# Tuning a minibinder against Mediator subunit 9

The target is Mediator of RNA polymerase II transcription subunit 9, from Mesangiospermae.

Target sequence: MQLVEKLADTIENGTRDQQSESLISDLNNHFEKCQQLLNSISGSISTKAMTVEGQKRKLEESEQLLNQRRDLITKYRNSVEDLLKSEP

Starting binder: MSKLEKKILSLKKVIDKQEKEDEASEKEFKELKAQNKKLLKEADDENYDYEAAREAEISMSEFNEEIDENIKELDELIKELKEMIAALN

Here is the predicted structure of the unmutated complex.
């Protein structure tokens, strides 16, 4: 009775422990691979959002610089024209 | 006639050049803007080309640096013109 119980416990515990540990290890490896993939996807999404915002800011800066330069060109032209009007 | 007339003609030449550069810069900006709007639309459509987006950002940065340098040159020219006008008065 006691020997049969020990043998059954040993076989059942040994088989379950080996299969369970191997299955748990495979699941952990799959979870780690999935987590690495999700982290890579999240990083790509974050990089895209930062690049889009950067491009929008650069376009706004370009427009501001062009307007500023155009204003200076106009001021320069007006000053030259005023100088020419001052001559007899 | 004279040193003053040559200076005035030189100033006219400078401003004509600046106006031509403004027209060229406006054309270049419209092309950069159109290219970047296309890339931004692709970001919404999952066809985002990160390398092309980076190159476009570098091109806009170079464009902005050129315009900023030109603004500094114009500021100096305006300062010189103001000094010349003050000397005539």
């Amino acid at each position: 009775m006691q020997l049969v119980e020990k043998l059954a416990d040993t076989i059942e515990n040994g088989t379950r422990d080996q299969q369970s540990e191997s299955l748990i290890s495979d699941l952990n490896n799959h979870f780690e691979k999935c987590q690495q993939l999700l982290n890579s996807i999240s990083g790509s999404i974050s990089t895209k959002a930062m690049t889009v915002e950067g491009q929008k800011r650069k376009l706004e800066e370009s427009e501001q610089l062009l307007n500023q330069r155009r204003d200076l060109i106009t001021k320069y032209r007006n000053s030259v024209e005023d100088l020419l009007k001052s001559e007899p | 006639m004279s040193k003053l007339e040559k200076k005035i003609l030189s100033l006219k030449k400078v401003i004509d050049k600046q106006e031509k550069e403004d027209e060229a810069s406006e054309k270049e900006f419209k092309e950069l803007k159109a290219q970047n709007k296309k890339l931004l639309k692709e970001a919404d459509d999952e066809n985002y080309d990160y390398e092309a987006a980076r190159e476009a950002e570098i091109s806009m940065s170079e464009f902005n640096e050129e315009i900023d340098e030109n603004i500094k040159e114009l500021d100096e020219l305006i300062k010189e013109l103001k000094e010349m006008i003050a000397a005539l008065n």

Every structure here, and every gain, loss or tie in binding, is a computational estimate rather than a measurement.

## Around the target's Q55

Would the E57I+D75E variant be preferred over the starting binder? Yes, it is predicted to bind better. Both mutations sit in the binder's second helix. E57 only grazes the target's G54 and K58, whereas I57 rests against its T51, G54 and Q55. Glycine leaves an open patch on a helix, which a hydrophobic side chain may cover well. The longer E75 also settles against target L72, which D75 hardly reaches. Either mutation could be responsible, and both enter the parent sequence on which the next variant is built.

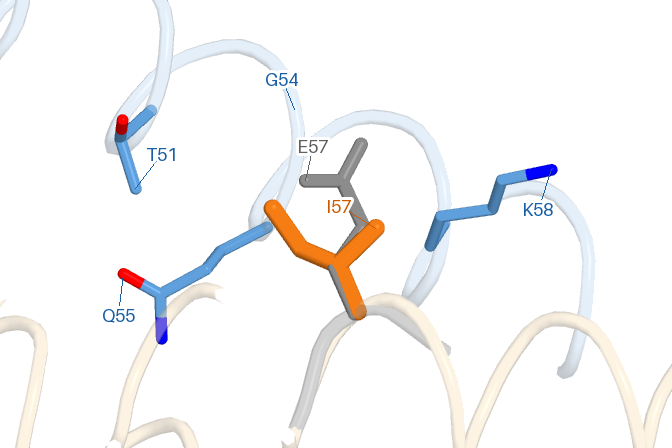
E57I beside target T51, G54, Q55 and K58, with the old side chain in gray, the new one in orange and target residues in blue. The close-ups each come from a single predicted structure, whose polar contacts are dashed; the discussion ignores those that don't recur across predictions.

What does E21D+N36Q do to binding? Nothing notable, by prediction. In the first helix, position 21 stays at the fringe of target R69. N36 hydrogen bonds to target Q55 and touches L59, while the longer Q36 simply leans on Q55. The original contacts appear dispensable in this setting, and the parent sequence is unchanged.

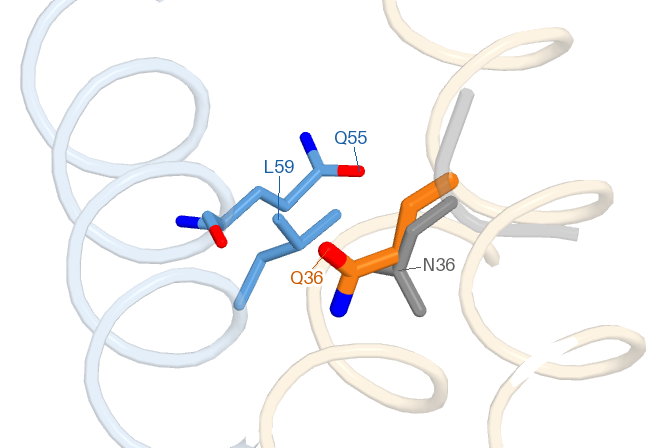
N36Q with target Q55 and L59.

## The middle of the target helix and its flanks

Consider D45E+I71V. Does it raise, lower or preserve binding? It lowers predicted binding sharply, leaving no reliable model of the complex. D45 has no steady contact with the target, but I71, in the second helix, nestles among target L65, Q68, R69 and L72. Valine is one carbon smaller and may underfill that site, though the two mutations are not tested separately. Neither is kept.

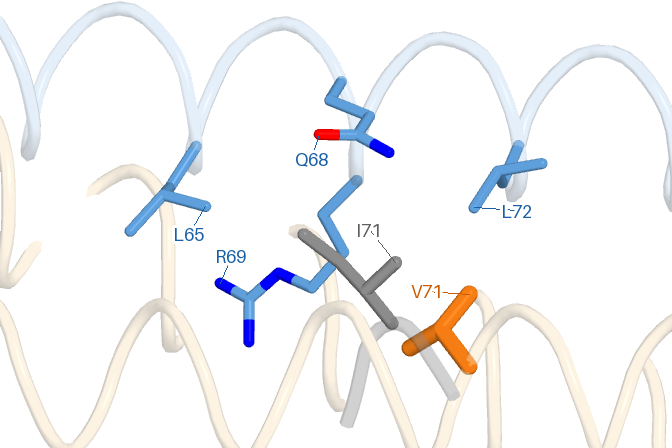
I71V laid onto the parent's pose, with target L65, Q68, R69 and L72.

Could I67R+L81A strengthen the binder's hold? No, it is expected to weaken it greatly, and the variant cannot be placed on the target with confidence. In the parent's second helix, I67 lies against target L65, L66 and R69, and L81 against target Y76, S79 and V80. Arginine would bring positive charge to a greasy patch beside another arginine, while alanine would remove most of a packing side chain. Either could do the damage, and both are dropped.

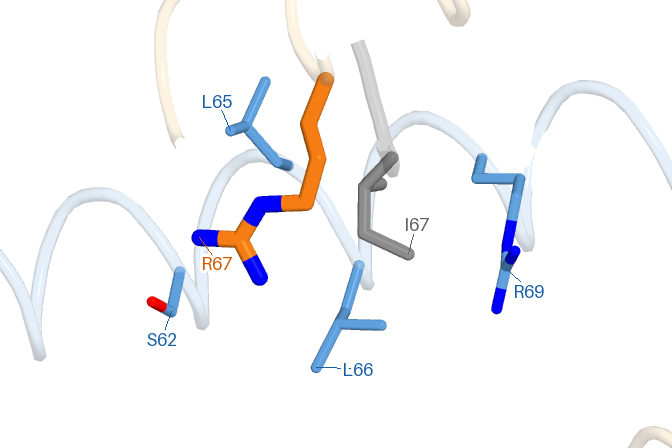
I67R laid onto the parent's pose, with target S62, L65, L66 and R69.

Would L39N+A43I+E75I be preferred over the parent sequence? No, the parent is predicted to bind far better and stays. Late in its first helix, L39 skims target Q55 and A43 makes a backbone hydrogen bond with target K48. In the second helix, E75 touches target L72. A bulky, branched isoleucine might crowd position 43, and asparagine favors helices less than leucine does. With no dependable structure for the variant, these remain guesses.

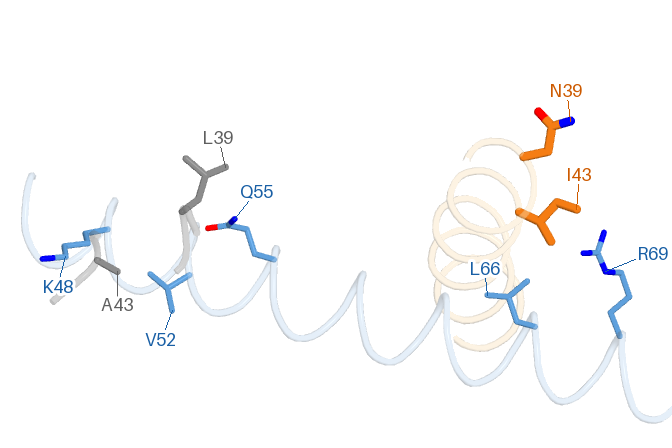
A43I and L39N laid onto the parent's pose, with target residues including K48, V52 and Q55.

What does S25N+L74Y do to binding? It weakens modelled binding substantially. S25 in the first helix hydrogen bonds to target R69, and L74 in the second packs against target R69, L72 and I73. Both positions lose R69: N25 shifts to target L66, and Y74 keeps only L72 and I73. The binder's Q18 and E21 pick up R69 instead, while its K33 loses a salt bridge to target E63. The original arrangement around R69 seems to fit better, and the parent sequence stands.

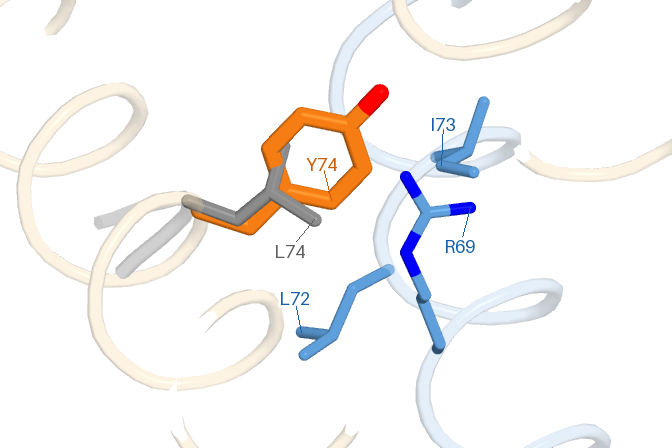
L74Y with target R69, L72 and I73.

Take Q18E+L39R+N64K. Does binding rise, fall or hold? It falls steeply in the prediction, with no trustworthy bound arrangement. In the parent, Q18 touches target I73 and L39 is peripheral. N64, in the second helix, fits against target E61, S62 and L65 and hydrogen bonds to S62. A long lysine may be unable to reproduce that close polar fit, even with a glutamate nearby, but the other two new charges could also matter. All three are discarded.

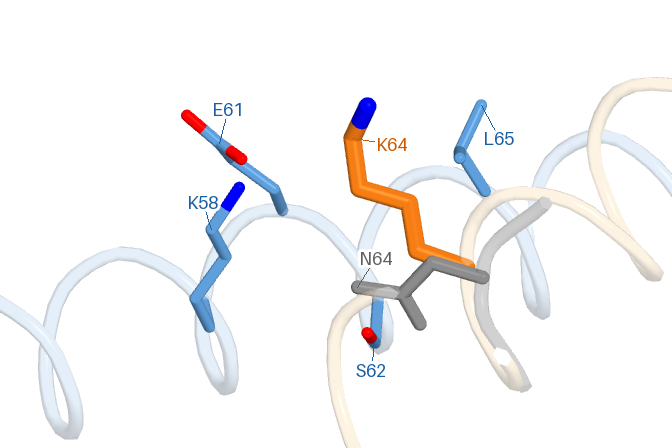
N64K with target K58, E61, S62 and L65.

## The target's Y76 region and the binder's first helix

Could L11Y+N36S boost binding? Yes, predicted binding improves. Early in the first helix, L11 packs against target V80, whereas Y11 only brushes target Y76 and V80. The small S36 retains asparagine's hydrogen bond to target Q55 and its contact with L59. In the binder's loop, Y48 gains a hydrogen bond to target T51. The contacts at the mutated positions do not explain the improvement, but both mutations join the parent sequence.

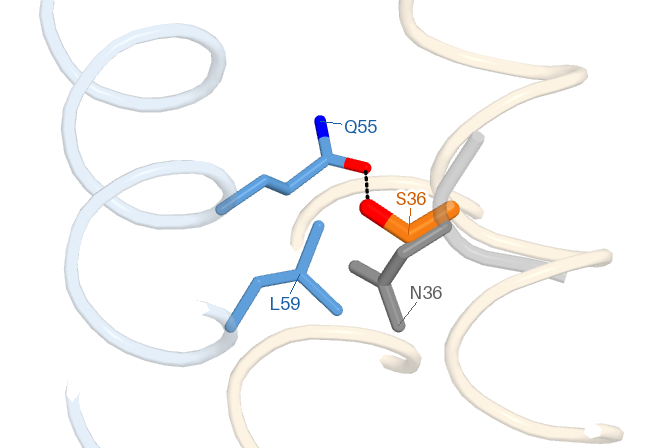
N36S with target Q55 and L59.

Would I15L+Y50E+I78L be favored over this new parent? Yes, it is computed to bind better. In the first helix, L15 keeps target Y76 and R77 but lets go of V80. In the second, E50 keeps target T47 but loses K48, and L78 trades target L72 for K75 while staying on Y76. The binder's Y11 now reaches target L83, and its I85 reaches target S79. Leucine suits helices better than isoleucine and may help this end settle, although no single mutation can be credited. All three carry forward.

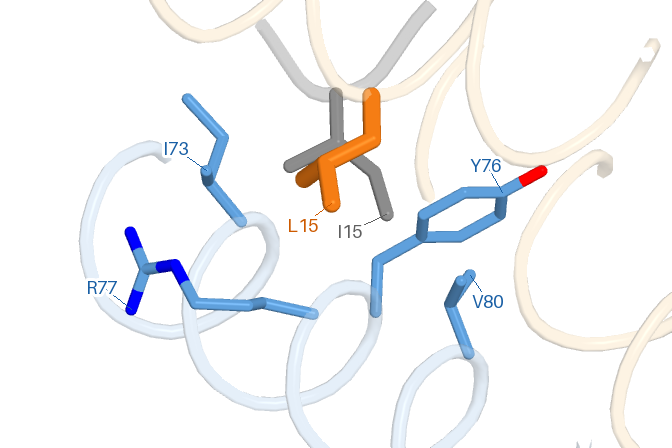
I15L with target I73, Y76, R77 and V80.

What does K82D+I85L do to binding? Predicted binding holds steady. Near the end of the second helix, the new aspartate hydrogen bonds to target S79, which the lysine scarcely meets. L85 keeps isoleucine's contact with S79 and adds the target's D82 and L83. Extra contacts at this edge may be too exposed to count for much, and the pair is not adopted.

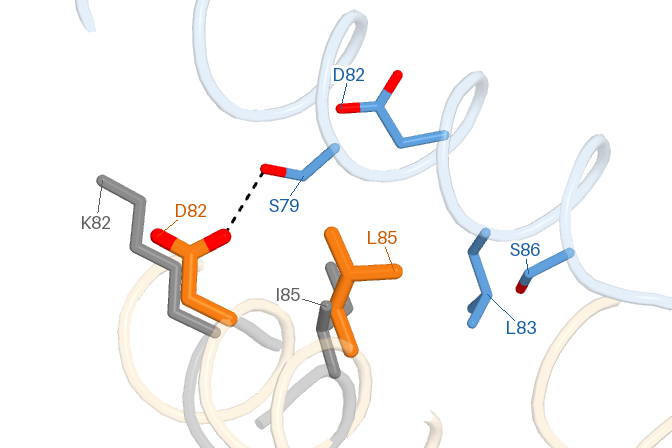
I85L and K82D with the target's S79, D82, L83 and S86.

Consider V14I+I85L. Does it raise, lower or preserve binding? The prediction is that it preserves it. In the first helix, I14 rests on target Y76 just as valine does. L85 again spreads onto the target's D82 and L83, and binder M84 also meets L83. Once more, broader packing at the tip brings no evident benefit, so the parent sequence stays.

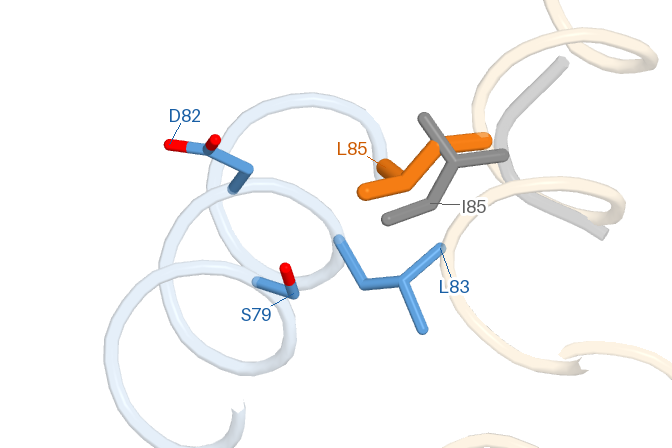
I85L with the target's S79, D82 and L83.

Could Q18N+S25D+K82D tighten binding? No, it is expected to stay level. N18 maintains glutamine's contact with target I73, D25 turns a hydrogen bond with target R69 into a salt bridge, and binder D82 again hydrogen bonds to target S79. Meanwhile, binder L74 loses target I73 and binder L77 loses target Y76. The polar gains may be offset by lost packing or by the cost of stripping water from charges. None is retained.

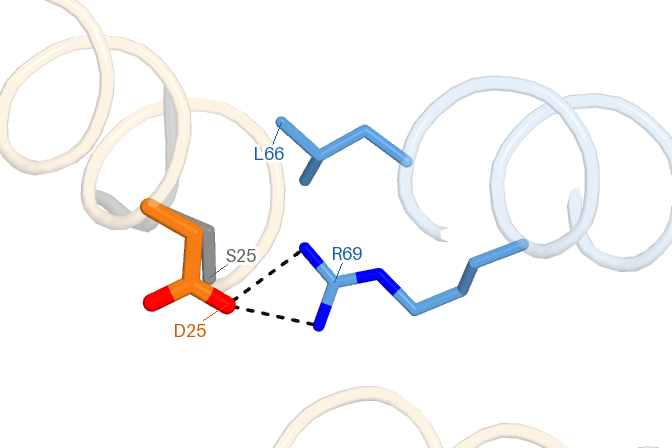
S25D with target L66 and R69.

## From the target's S62 out to both ends

Would F29Q+N64Y engage the target better than the parent sequence? No, the parent is predicted to bind far better, and the variant finds no convincing position. F29, in the first helix, covers target L59, S62, E63 and L66, while N64 hydrogen bonds to target S62 and the backbone of K58. Glutamine would give up a broad hydrophobic face, and tyrosine may be too large for the asparagine's place. Their separate effects are unknown, and both are rejected.

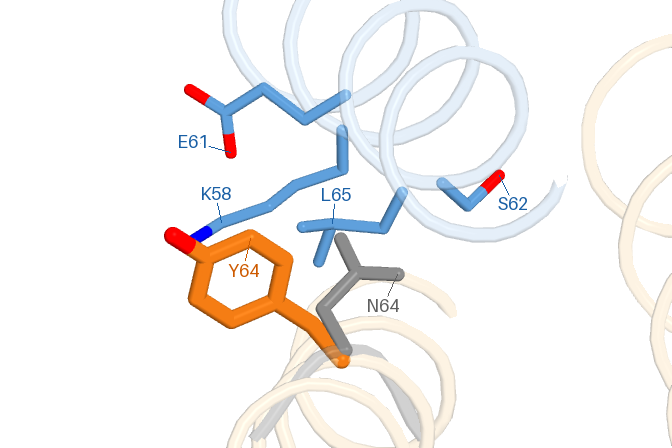
N64Y with target K58, E61, S62 and L65.

How does E50Q+L78M affect binding? Computed binding is about the same. At the start of the second helix, Q50 keeps glutamate's contact with target T47 and adds hydrogen bonds to that residue's backbone and to target T51. M78 touches target K75 and Y76 as leucine does, though binder L77 loses Y76. The new hydrogen bonds may merely replace bonds to water. The parent sequence is unchanged.

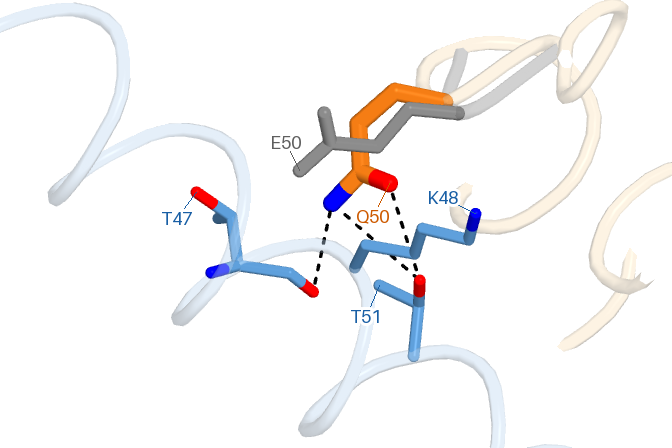
E50Q with target T47, K48 and T51.

Take L15G+S25D+R54I. Does binding rise, fall or hold? It holds in the model. G15 gives up most of leucine's packing against target Y76 and R77, while D25 again forms a salt bridge with target R69. Position 54, in the second helix, remains marginal near target T51. Binder Y11 moves from target L83 onto Y76, which may cushion the loss of leucine, so glycine is not necessarily harmless alone. These mutations are left behind.

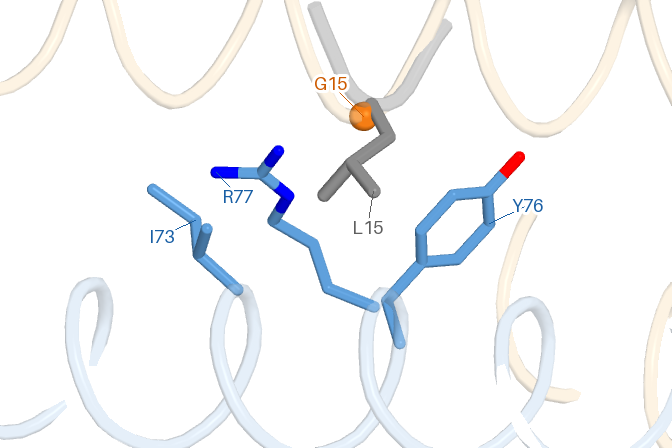
L15G with target I73, Y76 and R77.

Could V14I+Y48T+L81W boost binding? No, it reduces predicted binding. In the loop, Y48 lies against target K48 and V52 and hydrogen bonds to T51, Q55 and the V52 backbone, whereas T48 only just reaches K48. W81 keeps leucine's partners and adds target L83 and a hydrogen bond to S79, but binder positions 14 and 77 both lose target Y76. Losing the loop tyrosine is a plausible cause, as is crowding by tryptophan. The parent sequence is retained.

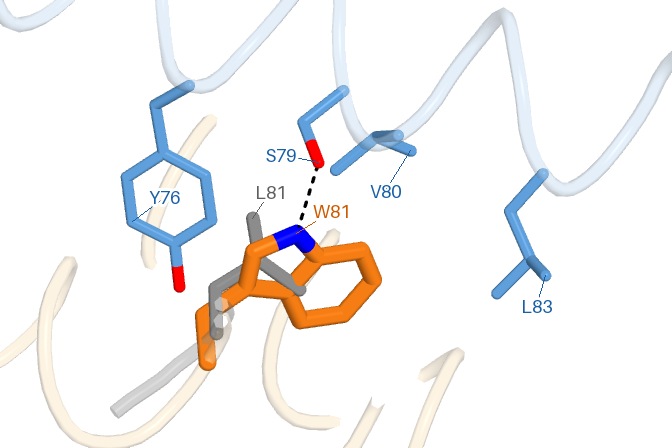
L81W with target Y76, S79, V80 and L83.

## The whole interface

The best design carries L11Y+I15L+N36S+Y50E+E57I+D75E+I78L. It is predicted to bind far better than the starting binder, with a confidently modelled interface.

Final sequence: MSKLEKKILSYKKVLDKQEKEDEASEKEFKELKAQSKKLLKEADDENYDEEAAREAIISMSEFNEEIDENIKELEELLKELKEMIAALN

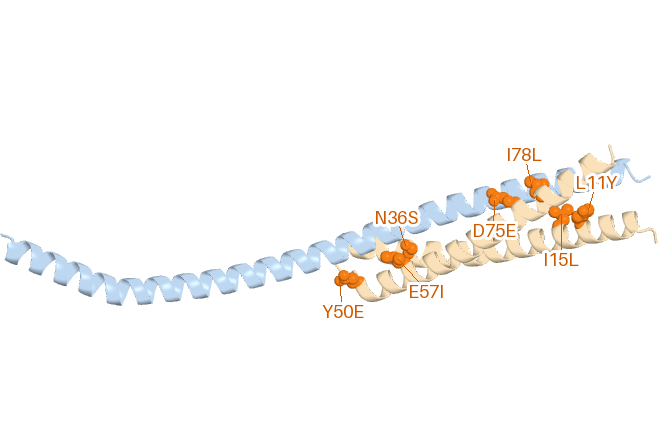
The final complex, with the target in pale blue, the binder in pale orange and side chains that differ from the start as orange spheres.

The predictions favor a long hydrophobic stripe laid along the target helix. Binder I57 covers the patch around target G54, and F29 spans target L59 to L66. The aliphatic I67, I71 and L74 follow the target from L65 to I73, while binder L15, L78 and L81 gather around target Y76.

Beside this stripe, the favored designs keep well-fitted polar groups: a loop tyrosine at 48, a small hydrogen-bonding residue at 36, and asparagine at 64 facing target S62. The binder's acidic E19, D22 and E26 pair with the target's arginines at 69, 70 and 77, though no variant tests those acids.

Because mutations always come in groups, the warnings are inferences. The predictions disfavor variants that shrink binder positions 29, 48, 71 or 81, put positive charge at 64 or 67, or add bulk at 43, 64, 74 or 81. Extra contacts from positions 50, 82 and 85, or a salt bridge from 25, bring no clear predicted gain, so preserving the close fit through the middle of the interface comes first.